# Fitting a helical minibinder to ribosomal protein uL22

How do you grip a surface that bristles with positive charge? This site on uL22, a protein of the bacterial large ribosomal subunit, mixes lysines and arginines with small hydrophobic patches and exposed backbone. A binder has to accommodate all three, and every polar group it buries needs a partner to replace the water it loses.

The target sequence: METKAVAKYIRISPRKARRAVDMIRGRQVEDALTILKFSPLGAARPVAKVVASAAANAEKNLHIKPESLYVSEAFANEGPTLKRFRPRAYGRASRINKRTSHITVVVAEREEG

The starting 66-residue minibinder: SQAAMEARVWELIEQALEAGDFDRLRRIMRLVRASGNKDLFQNALLSIENILEDEAEEAGEEEEHQ

Structure prediction before any mutation:
Amino acid sequence: METKAVAKYIRISPRKARRAVDMIRGRQVEDALTILKFSPLGAARPVAKVVASAAANAEKNLHIKPESLYVSEAFANEGPTLKRFRPRAYGRASRINKRTSHITVVVAEREEG
Amino acid sequence: SQAAMEARVWELIEQALEAGDFDRLRRIMRLVRASGNKDLFQNALLSIENILEDEAEEAGEEEEHQ
Repeated sequence: METKAVAKYIRISPRKARRAVDMIRGRQVEDALTILKFSPLGAARPVAKVVASAAANAEKNLHIKPESLYVSEAFANEGPTLKRFRPRAYGRASRINKRTSHITVVVAEREEG
Repeated sequence: SQAAMEARVWELIEQALEAGDFDRLRRIMRLVRASGNKDLFQNALLSIENILEDEAEEAGEEEEHQ
């Protein structure tokens, strides 16, 4: 049984997002959250939220204990560069021009635990 | 199909983000919640929360008076 969570339009470069997901791929969810908690990477916080969301979904919908979950897949894809993230009246939103990433985390139950 | 519905929701979210239309984002979230698609709602909420947090951090530090 697998459950995934996706966070799109995260204002972190794909390179930074990929570093964060690479640290947690294959790890148990609790370990992954700990690694991200102490990571200095800017993408660590958004990735941690995606991991926690996937784990919460698995617990809530599939009744799988968080301790039995591991990160079976984790990846970041490039999203659009958002030019006008601020309110619509901002014709010259000078520095809203940020690259974004789409972060996906899949958690699965360890069957042989 | 559910996959097609999810793709349309994400397109609507992206369009609202590019327009900076947060009222539309809230309306989209209400529609997704009402649809009963719990996974889509959680993913969309997660995405929007991260965007709002990044925006608040930048606005609170130096965004407006650089």

Every structure and binding change here is a computer model's prediction, and none is measured. Each trial makes a few swaps in the parent sequence, the best binder so far, and only an improvement replaces that parent. Swaps always refer to the binder, whose helices 1 and 3 form most of the interface.

## Around the target's Tyr9

Trial 1 is p.Glu14His + p.Glu58Ile. Glu14, in helix 1, hydrogen-bonds to and rests against target Tyr9, while Glu58, in helix 3, forms salt bridges with target Arg11 and Lys98. When it comes to this pair, predicted binding gets better, and both swaps enter the parent sequence. His14 lies against target Tyr9 and Pro80, and binder Leu17 and Glu18 gain contact with target Leu82. Ile58 has no steady partner, so better helix 1 packing may outweigh the lost salt bridges.

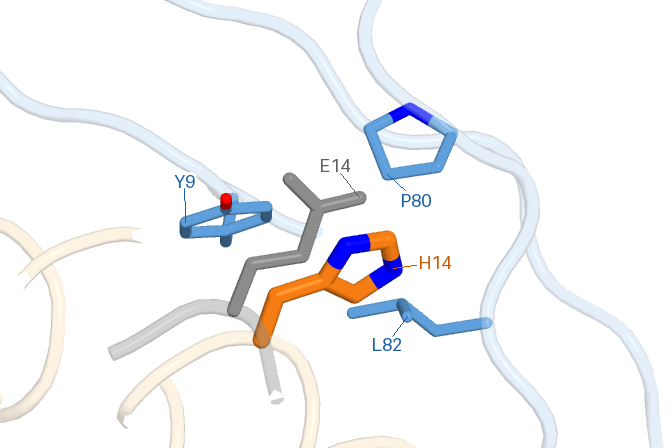
The p.Glu14His swap near target Tyr9, Pro80 and Leu82, with the old side chain gray, the new one orange and target residues blue. Here and below, any dashes link polar atoms that lie close in one sampled model; the text counts only contacts that most of the models share.

Trial 2, p.Leu46Arg + p.Ile51Asn, alters helix 3. Leu46 sits against target Ala7, Lys49 and Ser53, and Ile51 grazes target Tyr9 and Arg11. With these swaps in place, the binder is predicted to fall far short of the parent sequence. No reliable pose emerges. Arginine would crowd a positive charge against target Lys49, though the loss of hydrophobic surface at binder position 51 could also matter.

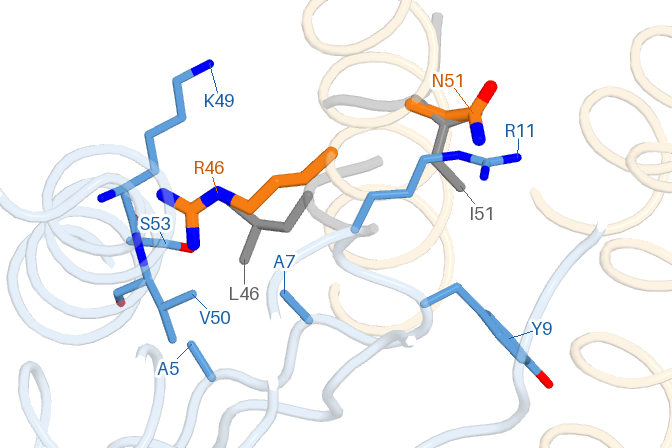
The p.Leu46Arg + p.Ile51Asn swaps, overlaid on the parent's pose, with target Ala7, Tyr9, Arg11 and Lys49.

Trial 3 makes the change p.Ile13Tyr + p.Ala19Leu + p.Glu63Met. Of the old residues, only Ile13, in helix 1, has a steady contact, with target Tyr9. Predicted effect on the binder's hold: much looser. The model cannot place this variant with confidence. Tyrosine may be too bulky for the space isoleucine fills, but its effect is not isolated.

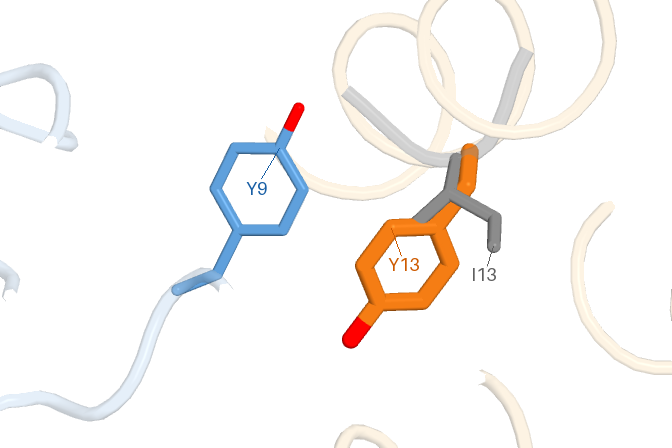
The p.Ile13Tyr swap beside target Tyr9, overlaid on the parent's pose.

## Between the target's strand and helix

Trial 4 is p.Glu49Met + p.Asn50Asp, midway along helix 3. Glu49 brushes target Lys49, and Asn50 leans on target Ile10. The double mutation severely compromises predicted affinity, leaving no dependable pose. Aspartate is costly to strip of water beside a hydrophobic residue, which may count for more than the site's overall positive charge.

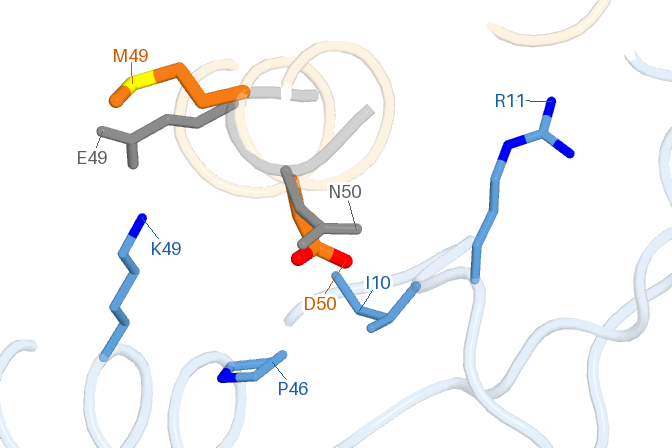
The p.Glu49Met + p.Asn50Asp swaps, overlaid on the parent's pose, near target Ile10, Pro46 and Lys49.

Trial 5 brings p.Glu18Lys + p.Glu62Tyr. Glu18, in helix 1, touches target Leu82, and Glu62, late in helix 3, just reaches target Arg88. These substitutions sharply reduce predicted affinity, and the binder's placement becomes uncertain. Such modest contacts hardly explain the drop, though trading two acids for a base and an aromatic ring plausibly weakens attraction to a positive surface.

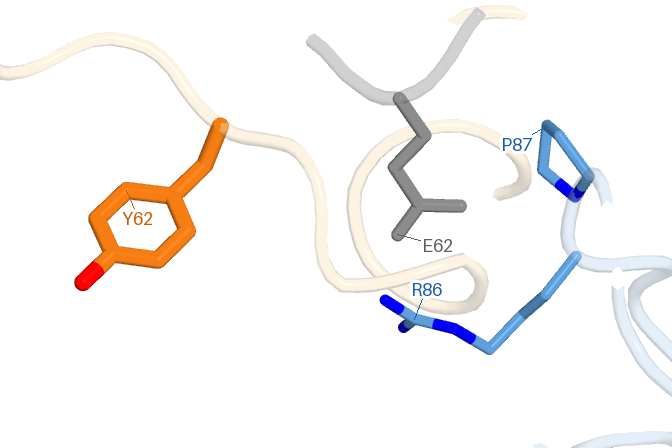
The p.Glu62Tyr swap, overlaid on the parent's pose, near target Arg86 and Pro87.

Trial 6 pairs p.Glu18Asp + p.Leu46His, replacing the glutamate on target Leu82 and the leucine on target Ala7, Lys49 and Ser53. With these, the binder is expected to bind far less avidly. No trustworthy complex results. The first swap keeps its charge, so suspicion leans toward the polar histidine ring in a spot that leucine fills.

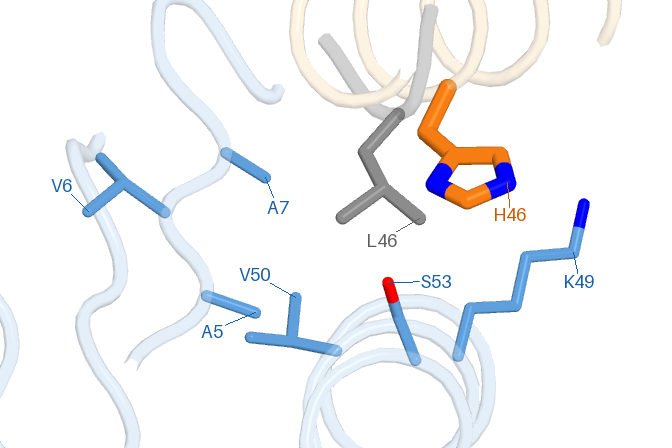
The p.Leu46His swap, overlaid on the parent's pose, among target Ala7, Lys49, Val50 and Ser53.

Trial 7 combines p.Asn43Val + p.Glu49Met + p.Asn50Val in helix 3. Asn43 touches target Val6 and hydrogen-bonds to its backbone, Glu49 skims target Lys49, and Asn50 meets target Ile10. For this trio, predicted binding gets much worse, with no convincing pose. Valine's side chain cannot hydrogen-bond, and its branching near the backbone suits helices poorly, so either valine could contribute.

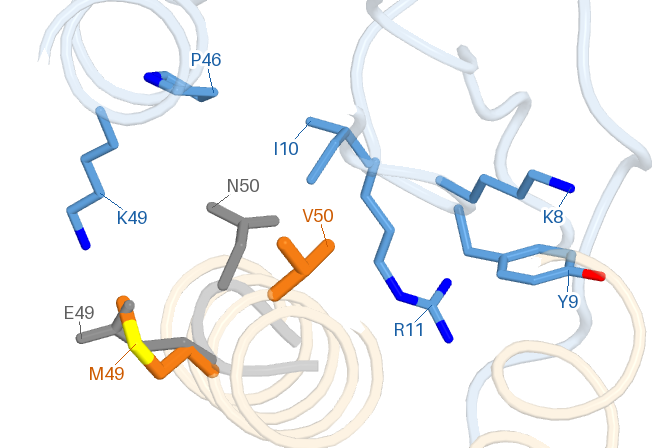
The p.Glu49Met + p.Asn50Val swaps, overlaid on the parent's pose, near target Ile10, Pro46 and Lys49.

Trial 8 is p.Asn43Leu + p.Ile51Gln, changing the asparagine bonded to target Val6 and the isoleucine lightly touching target Tyr9 and Arg11. With both in place, the modelled binder badly underperforms the parent sequence. Its position cannot be pinned down. Leucine may cover the target's backbone without satisfying it, while glutamine makes a hydrophobic position polar.

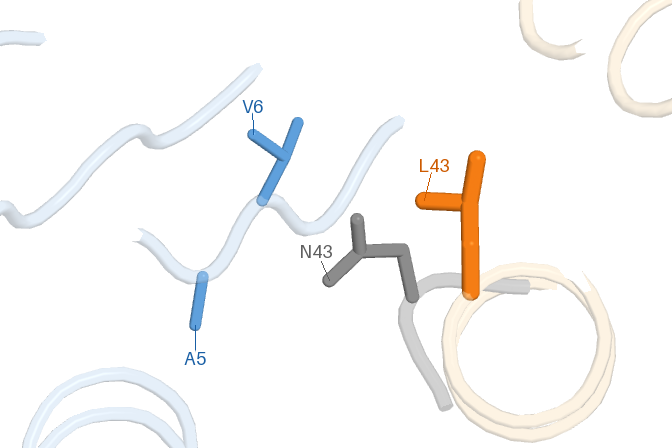
The p.Asn43Leu swap, overlaid on the parent's pose, beside target Ala5 and Val6.

Trial 9 makes the change p.Leu46Phe + p.Glu63Asp. Leu46 nestles against target Ala7, Lys49 and Ser53, whereas Glu63 has no lasting contact. Computed effect on the binder's hold: far looser. The model finds no secure arrangement. Phenylalanine is hydrophobic too, so, taken with the arginine and histidine variants, this suggests that leucine's size and shape matter here.

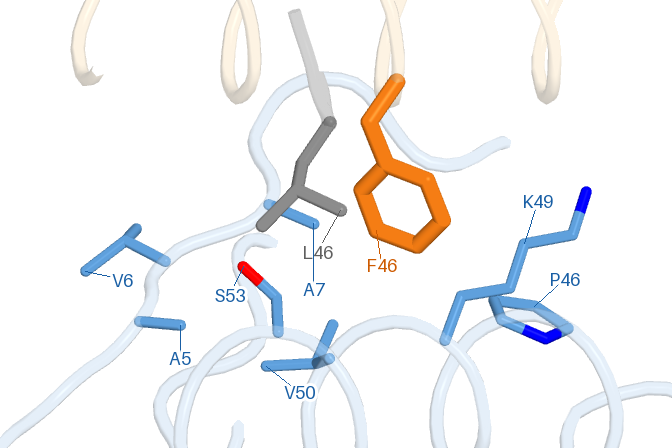
The p.Leu46Phe swap among target Ala7, Lys49, Val50 and Ser53.

## The patch at target Ile10 and Pro46

Trial 10 is p.Asp54Leu + p.Ile58Lys + p.Glu63Phe, all in helix 3. Asp54 only grazes target Arg11, and the other two have no steady partners. The triple mutation boosts predicted affinity and becomes the parent sequence. The pose shifts: Leu54 settles against target Ile12 and Pro46, while binder Asn50 gains contact with target Pro46 and Lys49 and hydrogen-bonds to the proline's backbone. Binder Leu17 leaves target Leu82. Lys58 and Phe63 make no steady contact, so new hydrophobic packing is the likeliest, though unproven, explanation.

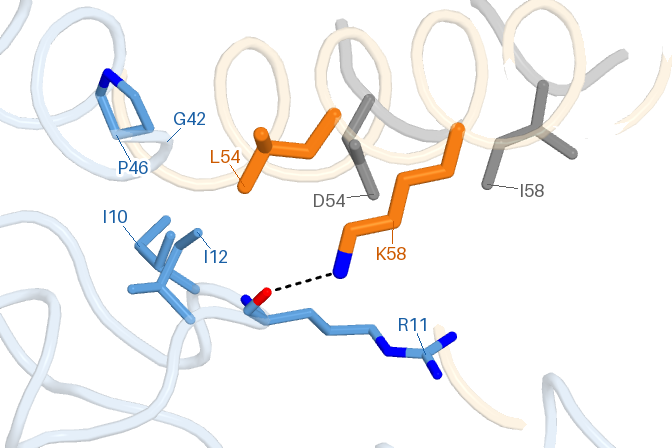
The p.Asp54Leu + p.Ile58Lys swaps near target Arg11, Ile12 and Pro46, with the old binder overlaid on the new pose.

Trial 11 tries p.Ser47Thr + p.Asn50Leu in the same helix. Ser47 touches target Ala7 and Lys8 and hydrogen-bonds to the latter's backbone. Asn50 lies against target Ile10, Pro46 and Lys49, with its hydrogen bond to Pro46. These substitutions enhance predicted affinity, and both are carried forward. Thr47 preserves the bond to target Lys8. Leu50 keeps the same neighbors without the hydrogen bond, and binder Leu54 loses target Ile12. Leucine probably suits this largely nonpolar patch better than an amide does, though threonine may share the credit.

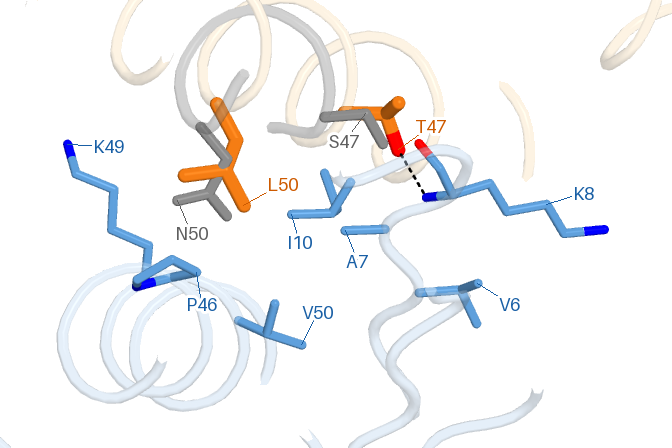
The p.Ser47Thr + p.Asn50Leu swaps near target Lys8, Ile10, Pro46 and Lys49.

Trial 12 is p.Trp10Gln + p.Leu50Asn. Trp10, in helix 1, covers target Lys8 and Tyr9, and Leu50 covers target Ile10, Pro46 and Lys49. With this pair, the binder is expected to bind much less avidly, and no credible pose remains. Earlier parents dock with Asn50, so that reversal seems an incomplete explanation. Losing hydrophobic surface on both helices together may be the problem.

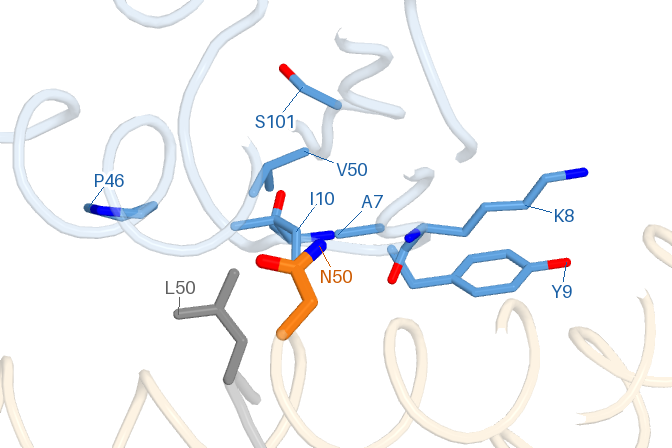
The p.Leu50Asn swap, overlaid on the parent's pose, near target Ile10, Pro46 and Val50.

## The strand edge and its adjoining loop

Trial 13 introduces p.Asn43Phe + p.Glu55Gln. Asn43 touches target Ala5 and Val6, bonding to the Val6 backbone, and Glu55, farther along helix 3, forms a salt bridge with target Arg11. Here, predicted binding gets far worse. The docking is too uncertain to read, but neither replacement could reproduce the old interaction: phenylalanine lacks an amide and glutamine lacks a charge.

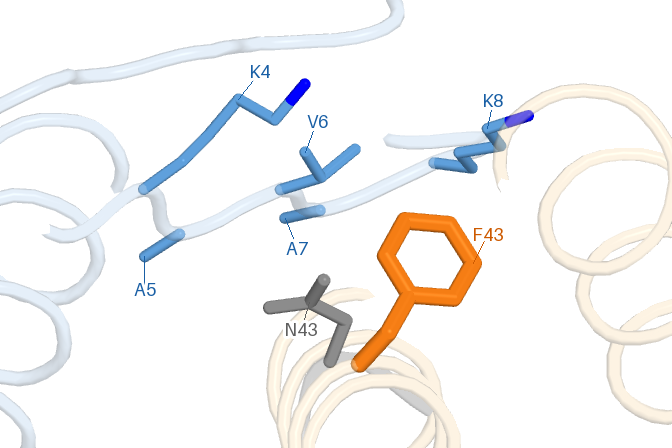
The p.Asn43Phe swap, overlaid on the parent's pose, beside target Ala5, Val6 and Ala7.

Trial 14 is p.Trp10Ala + p.Ile51Trp. Trp10 rests on target Lys8 and Tyr9, and Ile51 also meets Tyr9. With these in place, the binder is predicted to underperform the parent sequence. Ala10 still touches both target residues, Trp51 merely brushes target Tyr9, Ile10 and Arg11, and binder Thr47 stops packing against target Lys8. The relocated ring apparently fails to replace the snug fit of the original pair.

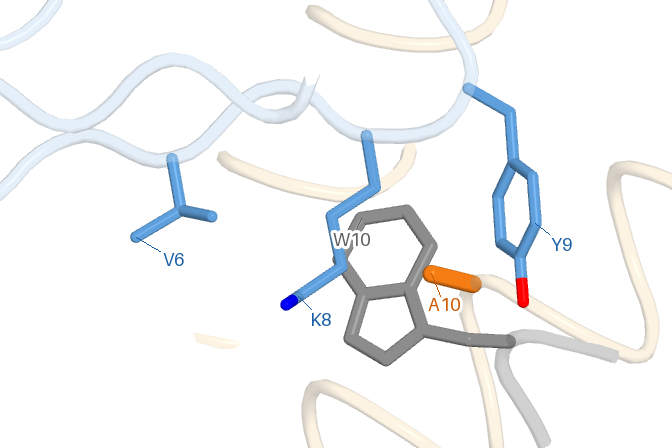
The p.Trp10Ala swap near target Val6, Lys8 and Tyr9.

Trial 15 makes the change p.Asn43Ala + p.Glu55Asp, shortening the residues that bond to target Val6 and Arg11. Predicted effect on the binder's hold: looser. Asp55 keeps the salt bridge, whereas Ala43 retains contact with target Val6 but loses target Ala5 and the hydrogen bond. That missing bond is a plausible cause, although aspartate's shorter reach could contribute.

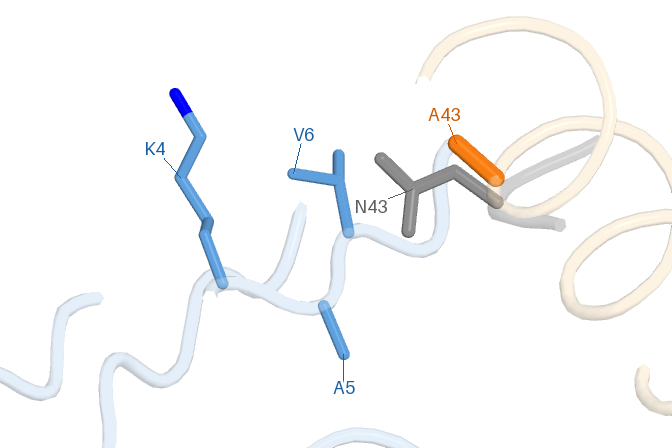
The p.Asn43Ala swap beside target Lys4, Ala5 and Val6.

Trial 16 joins p.Trp10Gln + p.Asn43Asp, replacing the ring over target Lys8 and Tyr9 and the amide bonded to target Val6. The double mutation heavily compromises predicted affinity, with no well-defined complex. Aspartate has asparagine's shape but cannot donate a hydrogen bond, which would matter if the partner is a backbone carbonyl. Gln10 is equally suspect, having also appeared in trial 12.

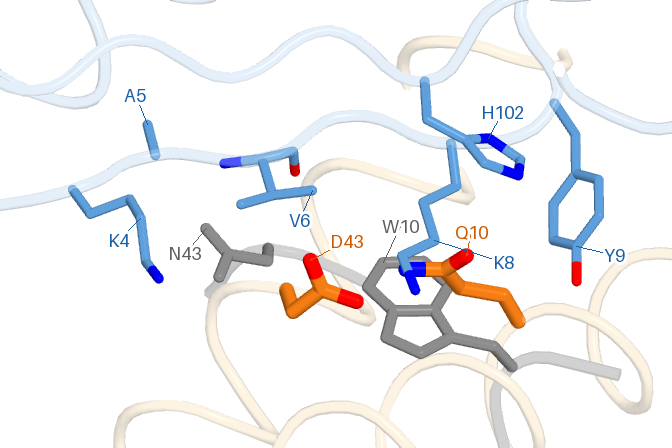
The p.Trp10Gln + p.Asn43Asp swaps, overlaid on the parent's pose, near target Val6, Lys8 and Tyr9.

## The flank near target Arg11 and Leu82

Trial 17 is p.Glu11Leu + p.Glu18Met + p.Leu50His. In helix 1, Glu11 skims target Tyr9 and Glu18 skims target Arg11 and Leu82, while Leu50 sits on target Ile10, Pro46 and Lys49. These substitutions greatly reduce predicted affinity, and the pose is unresolved. Histidine may fit the leucine's patch poorly, and removing two acids could weaken electrostatic attraction as well.

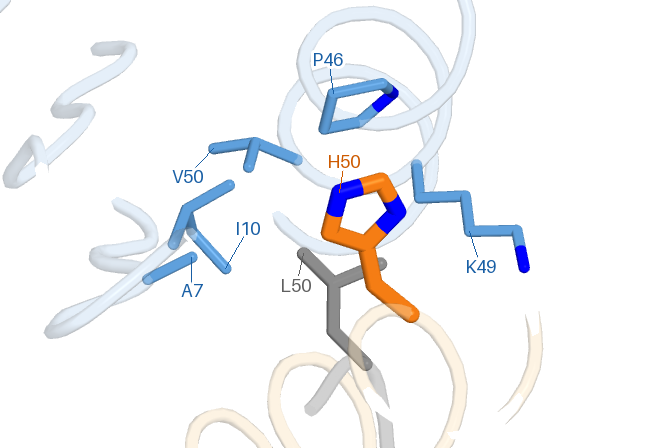
The p.Leu50His swap among target Ile10, Pro46, Lys49 and Val50.

Trial 18 tests p.Leu17Val + p.Lys58Glu. Leu17, in helix 1, currently has no steady contact, and Lys58 sits close to the like-charged target Lys98. With these swaps, the binder may well bind more avidly, as the model ranks it above the parent sequence, and both are kept. Val17 meets target Leu82, binder Ile13 regains target Tyr9, and Glu58 forms salt bridges with target Arg11 and Lys98. Turning repulsion into attraction probably helps, alongside the helix 1 packing. Glu58 is the starting residue, which suggests trial 1 gains despite its removal.

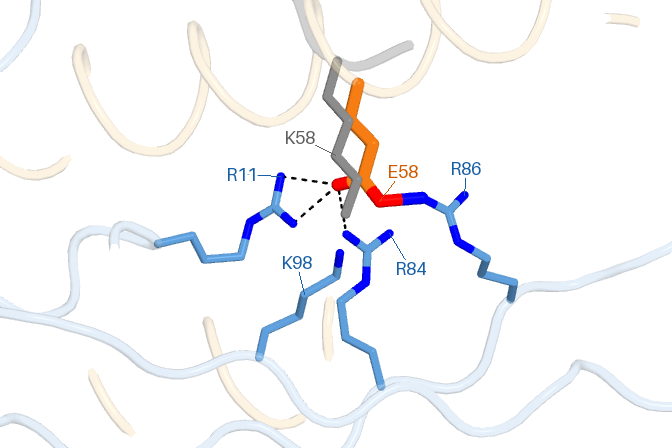
The p.Lys58Glu swap near target Arg11, Arg84, Arg86 and Lys98.

## What this target wants from a binder

The best design overall comes from trial 18: SQAAMEARVWELIHQAVEAGDFDRLRRIMRLVRASGNKDLFQNALLTIELILELEAEEAGEEFEHQ

It differs from the start by p.Glu14His + p.Leu17Val + p.Ser47Thr + p.Asn50Leu + p.Asp54Leu + p.Glu63Phe. Its predicted binding is far better, and its modelled interface is confident.

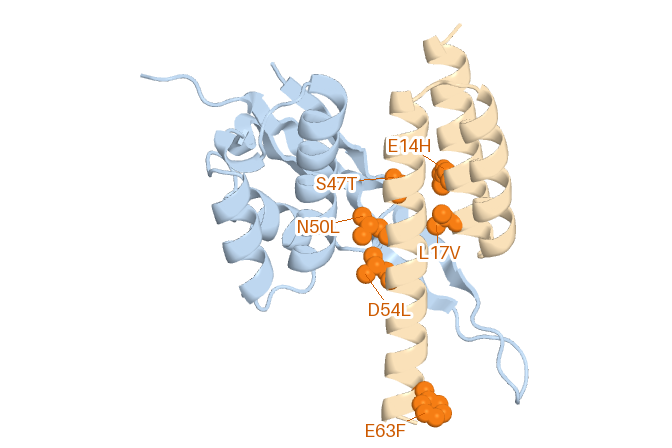
The whole final complex, with the target pale blue, the binder pale orange and side chains that differ from the start as orange spheres.

Because swaps come in groups, these preferences are inferences. The predictions favor a hydrophobic center on helix 3, with Leu46 against target Ala7, Lys49, Val50 and Ser53, Leu50 on target Ile10, Pro46 and Lys49, and Ile51 on target Tyr9. Leu54 accompanies a gain, though its final contact is a backbone hydrogen bond to target Arg11. Beside this center, the predictions favor compact polar side chains, Asn43 and Thr47, that bond to the backbone of target Val6 and Lys8. Helix 1 adds packing through Trp10 on target Lys8, Ile13 and His14 on target Tyr9, and Val17 on target Leu82.

Around the rim, the predictions favor acids: Glu53 and Glu57 toward target Arg45, Glu55 and Glu58 toward target Arg11, and Glu62 toward target Arg86, with target Lys49, Arg84 and Lys98 as further partners. They argue against charged or aromatic replacements at binder positions 46 and 50, giving up Asn43 or Trp10, and pointing a positive charge at target Lys98.